A methionine on one of the target's strands is a meeting point for this interface: side chains from two strands and the helix of a 63-residue minibinder gather around it. The target is a cupin 2 conserved barrel domain-containing protein from Actinomycetes. All structures and binding effects described here are computed, not measured.

Target sequence: MRFTRIVRTEDGGSAFEDGELALEQRQVAEGVPPMAVGALPSRDGVQFLRSAAFDSSAHPAPREQWVVMVKGMIEVVVSDGSRRRFGPGDLVLAADTSGKGHVTTGVGEPPFEALFIPV

Starting binder: MENENTLVLLAESEDGIYIAIFDEDGELIRAIVLVRKEDGSYEPKDDPAEDSNDVEILKKLKK

That methionine is the target's M35. The binder's first strand runs alongside it, making backbone hydrogen bonds to the target's A36, G38, L40 and S42. Binder residues I21, I32 and L34 cover a hydrophobic patch formed by the target's V46, F48, V70 and L115, while the end of the binder's helix lies near the target's R26 and V28. Each candidate is compared with the best design so far, called the parent. Replacements are always in the binder.

What does Y42D do on the binder's fourth strand? It is predicted to weaken binding. The tyrosine rests against the target's P88, which aspartate hardly reaches. Although binder L34 picks up that proline, a short, charged side chain is probably a poor substitute for an aromatic ring here.

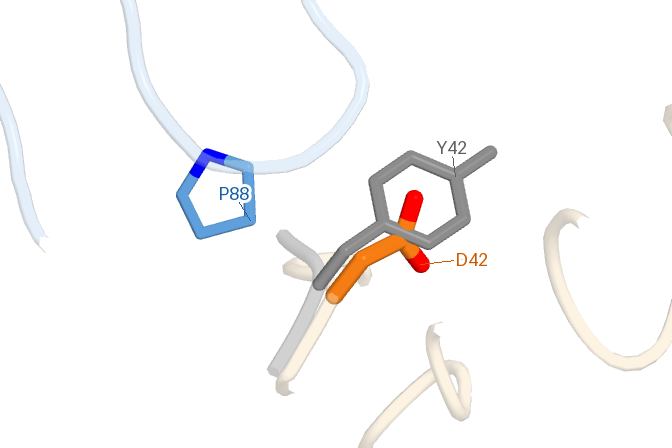
Y42D beside the target's P88, with the old side chain in gray, the new one in orange and target residues in blue. Only one of the repeated predictions is pictured each time, with dashes for its possible hydrogen bonds; the description keeps to bonds found in a majority of the models.

How does L9F+K63N fare? The pair is predicted to be tolerated, with no real gain, so the parent stays. Phenylalanine on the first strand contacts the target's A39, as leucine does. At the binder's tip, asparagine removes a positive side chain from beside the target's R26 and hydrogen-bonds to that arginine through its backbone. Meanwhile, binder E4 and T6 lose their backbone pairing with the target.

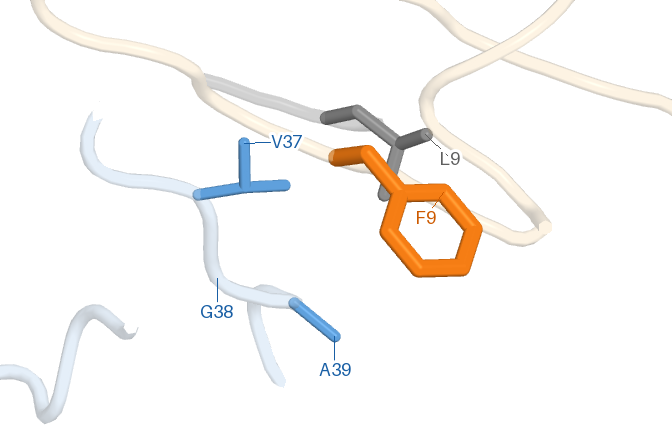
L9F with the target's V37, G38 and A39.

What about L7K, also on the first strand? Predicted binding is about the same, and the replacement is not kept. Leucine lies against the target's P41, whereas lysine only grazes the neighboring S42. The proline contact seems dispensable, or is offset by new contacts such as binder V8 with target L40.

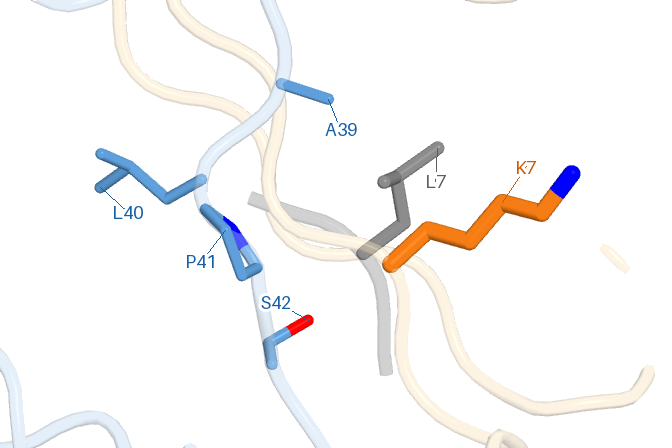
L7K alongside the target's A39 through S42.

What happens with K60G in the helix? It is predicted to strengthen binding and becomes the new parent. Lysine only brushes the target's V28 and A29, and glycine makes little contact either. The changes lie elsewhere: binder E56 reaches target A29, L9 reaches V37 and L34 reaches P88, while contacts with target M1 and A36 go. Removing a long side chain may let the binder settle differently against this loop.

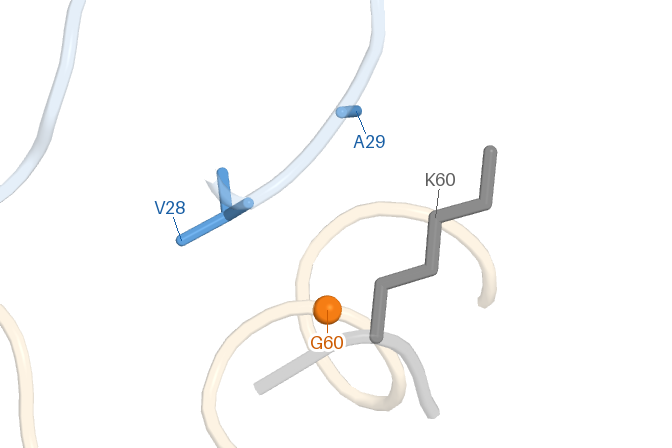
K60G near the target's V28 and A29.

Does L10I make a difference on the first strand? The predicted effect is neutral, so the parent stands. Both residues make a backbone hydrogen bond to the target's G38. Isoleucine trades leucine's contact with target L40 for M1 and G38, and binder V8 takes over L40. This looks like an even exchange of hydrophobic contacts.

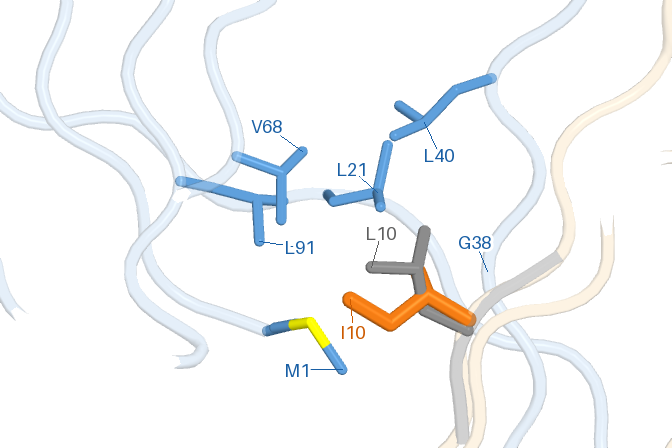
L10I among the target's M1, G38, L40 and nearby residues.

How does the neighboring A11L compare? It is predicted to bind far worse. Alanine fits against the target's M35 and V37. Leucine keeps only M35, and binder Y18 loses its own contact with that methionine. The likely reason is crowding: a methyl group fits this spot, and a larger side chain disturbs the packing around it.

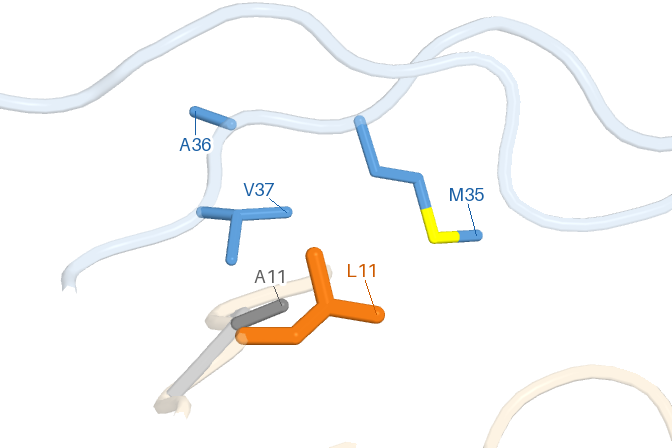
A11L against the target's M35, A36 and V37.

What comes of E4G+Y18M? The combination is expected to hurt badly. In the parent, the backbone of binder E4 bonds to the target's R43, D44 and G45; glycine keeps only G45. On the second strand, methionine still touches target M35, but without tyrosine's broad ring. A floppier loop or poorer cover for M35 could be responsible, and this candidate cannot separate them.

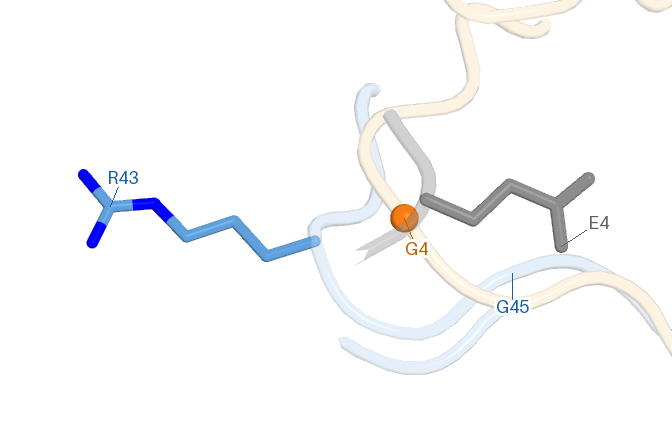
E4G next to the target's R43 and G45.

And if two earlier replacements are combined as L10I+K63N? This is predicted to be advantageous, and both are carried forward. Isoleucine again contacts the target's M1 and G38. Where this parent's lysine scarcely meets the target, asparagine hydrogen-bonds to the backbone of target Q27 and V28, and its own backbone bonds to R26. Since L10I alone is neutral on this parent, those polar contacts are a plausible source of the gain, though the two replacements may depend on each other.

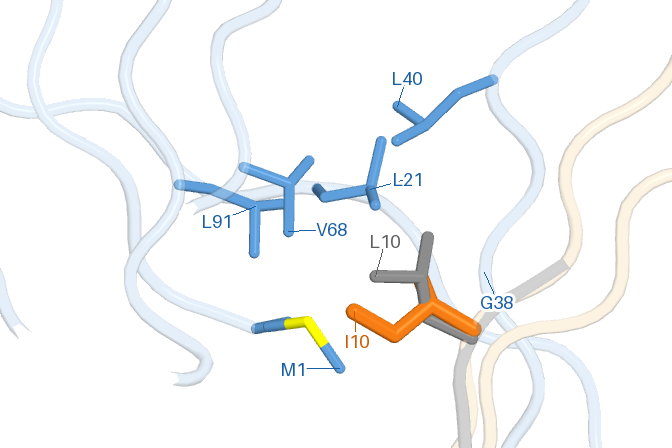
L10I, shown from the paired replacement, near the target's M1, G38 and L40.

How does the first strand take E12V? The replacement is predicted to be severely damaging. Glutamate lies against the target's M1; valine loses that contact but gains a backbone bond to A36. Further along the binder, E4 and T6 let go of target G45, and V8 leaves V46. Valine generally suits strands, and the local contacts do not readily explain so large a drop.

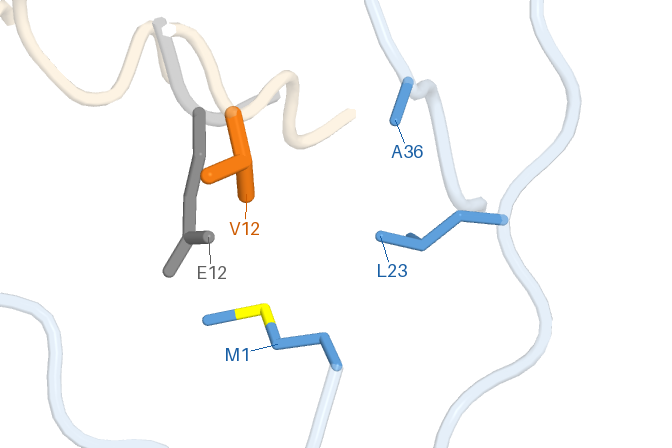
E12V with the target's M1, L23 and A36.

What is the effect of A20G+D46E? Predicted binding is essentially unchanged, and neither is kept. Binder position 20 sits in the second strand and position 46 in a loop. Neither makes lasting contact with the target before or after, which fits the flat result.

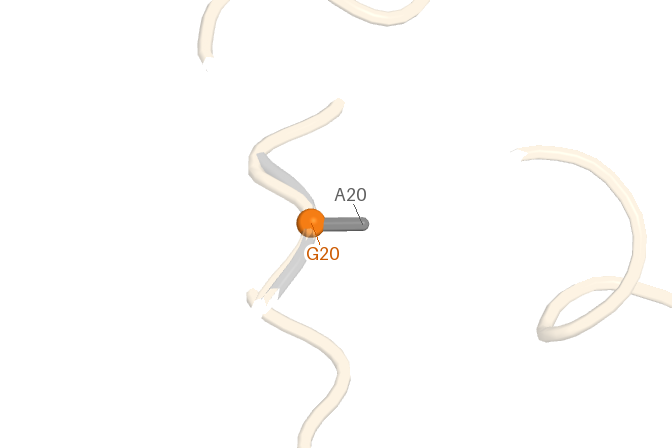
A20G, with no target residue close enough to draw.

How does E12V behave with a partner, in E12V+R30I? It is predicted to bind worse than the parent. On the third strand, arginine lies against the target's F48, while isoleucine contacts L115 instead. This time valine keeps target M1, so losing that contact cannot explain both E12V results. Both candidates do lose binder E4's bond to target G45, hinting that the strand sits differently.

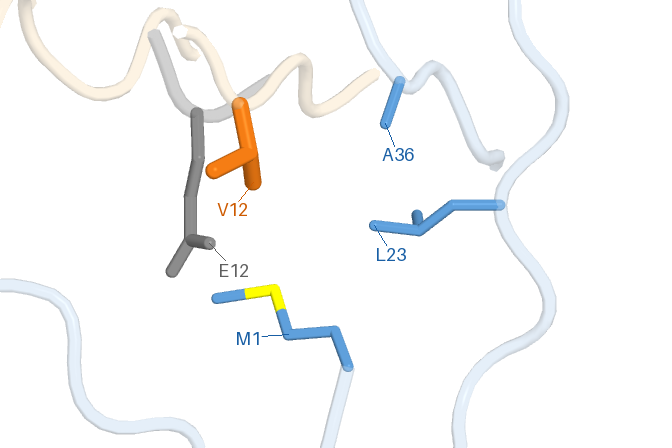
E12V, shown from the paired replacement, beside the target's M1, L23 and A36.

What does D46E do alone? It is predicted to be tolerated without benefit, and the parent stays. The binder loop keeps its negative charge, and the extra methylene brings no steady contact with the target.

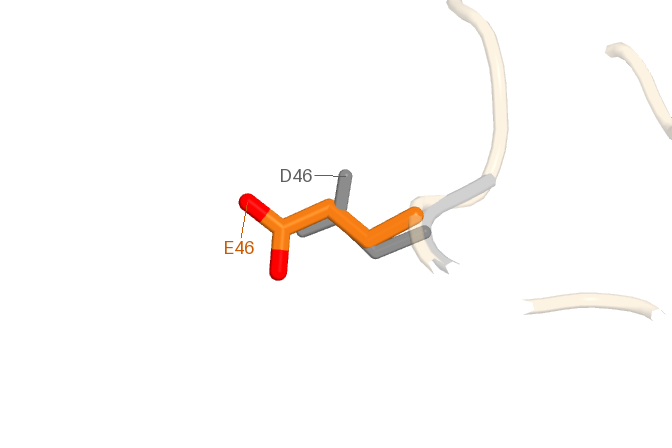
D46E, with no target residue within drawing range.

What follows from L7F+A11K? The pair is expected to hurt greatly, and no reliable bound structure emerges. In the parent, binder L7 touches target P41, and A11 touches M35 and V37. With no new contacts to read, blame is uncertain, but a long, charged lysine at position 11 would fit the crowding suspected with A11L.

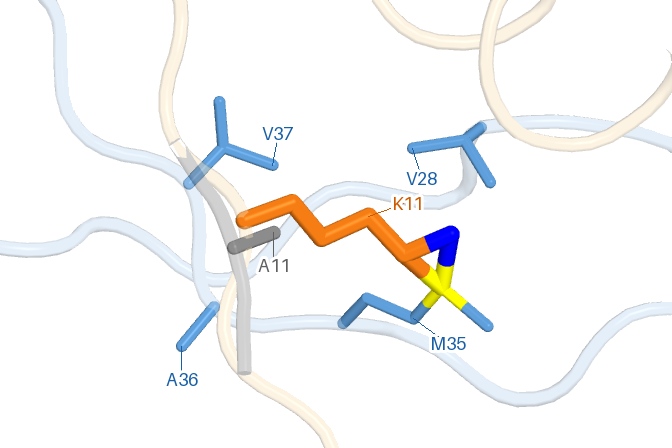
A11K near the target's V28, M35, A36 and V37.

Where does I10L+G60D land? It is predicted to weaken binding. The restored leucine keeps target M1 and the G38 backbone bond, and returns to L40. Aspartate in the helix only skims the target's V28 and A29, while binder L9 and A11 both lose target V37. A side chain at position 60 may again alter how the binder sits, though its effect is not isolated here.

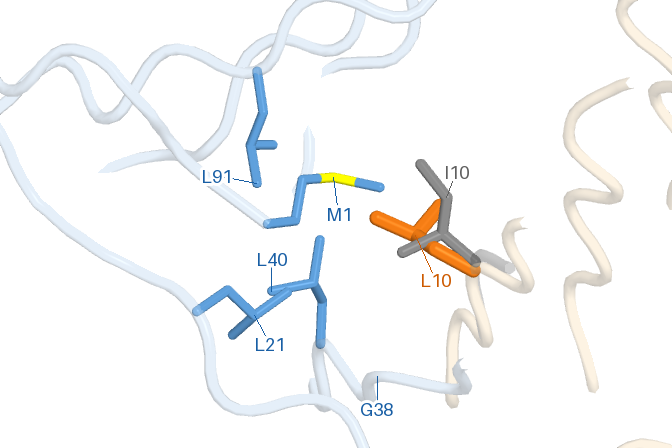
I10L among the target's M1, L21, G38, L40 and L91.

How does the aromatic pair Y42F+N63W do? It is predicted to bind worse. Phenylalanine preserves the contact with the target's P88. Tryptophan, however, makes only glancing contact with target R26 and gives up asparagine's bonds to Q27 and V28. That loss is the likelier cause, since exposed backbone suits a small amide that can both donate and accept hydrogen bonds.

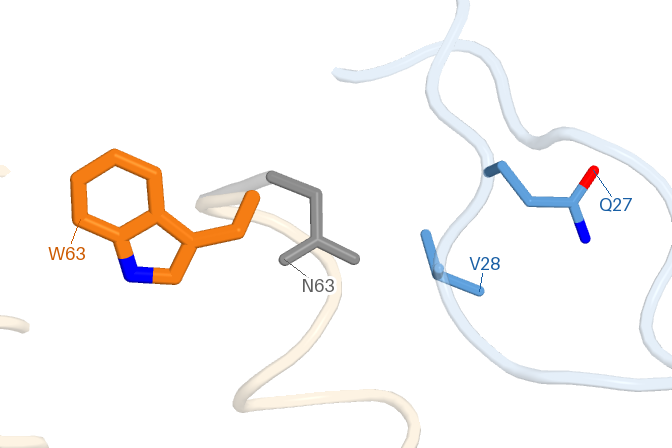
N63W beside the target's Q27 and V28.

What happens to the helix with E56I+L61S? The candidate is predicted to be highly damaging, and the binder shifts on the target. In the parent, E56 contacts target A29, while L61 rests on V37 and bonds to R26 through its backbone. Afterward, isoleucine meets target Q47, and serine lies loosely near A53 through D55. Losing leucine's hydrophobic anchor may release the helix, but either replacement could contribute.

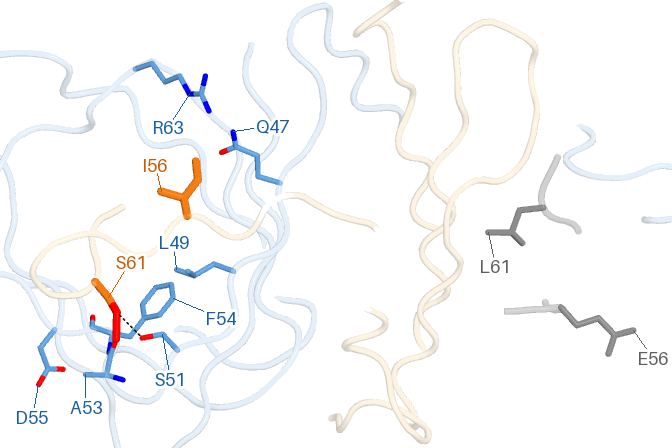
L61S and E56I, with the old binder overlaid on the new pose, near target residues including Q47, A53, F54 and D55.

Does L58I, also in the helix, matter? It is expected to hurt. Neither side chain has sustained contact with the target, yet binder L61 loses target V37, and N63 loses its bond to R26. Isoleucine branches close to the backbone and suits helices less well than leucine, so it may displace the helix end indirectly.

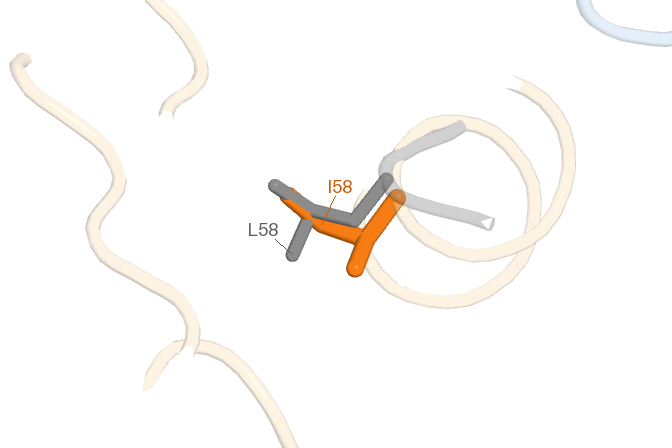
L58I, with no target residue near enough to show.

The best design overall carries L10I+K60G+K63N. It is predicted to bind better than the starting binder, with a confidently modelled interface.

Final binder: MENENTLVLIAESEDGIYIAIFDEDGELIRAIVLVRKEDGSYEPKDDPAEDSNDVEILKGLKN

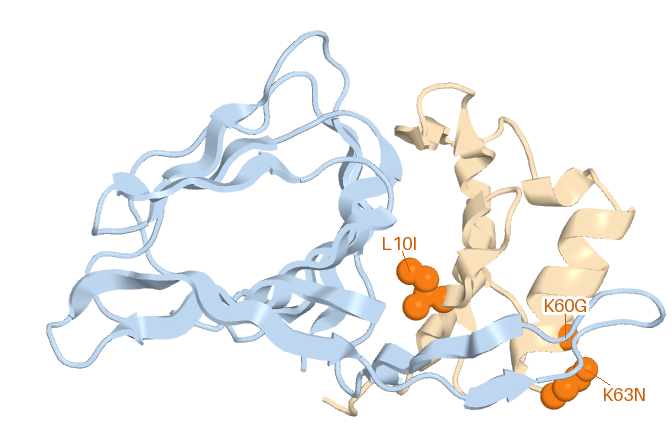
The whole final complex, with the target in pale blue, the binder in pale orange and side chains that differ from the start as orange spheres.

For this target, the predictions favor a binder strand that pairs backbone to backbone with target G38, L40 and S42, led in by binder E4 at the R43 to G45 loop. Along that strand, they favor a branched hydrophobic residue at position 10, a small alanine at 11 against target M35 and V37, and glutamate over valine at 12. Position 7 accepts lysine. Binder I21, I32 and L34 supply the nonpolar cover for target V46, F48, V70 and L115, though they were never varied, and an aromatic ring at binder position 42 appears to suit target P88.

At the helix end, the predictions favor leucine at binder positions 58 and 61, glycine at 60 and, alongside I10, asparagine at 63 to bond with the target's Q27 and V28 backbone. They argue against bulk at 11, aspartate at 42, and combinations that strip away the contacts of E4 and Y18 or pull the helix off the target's R26 to V37 region.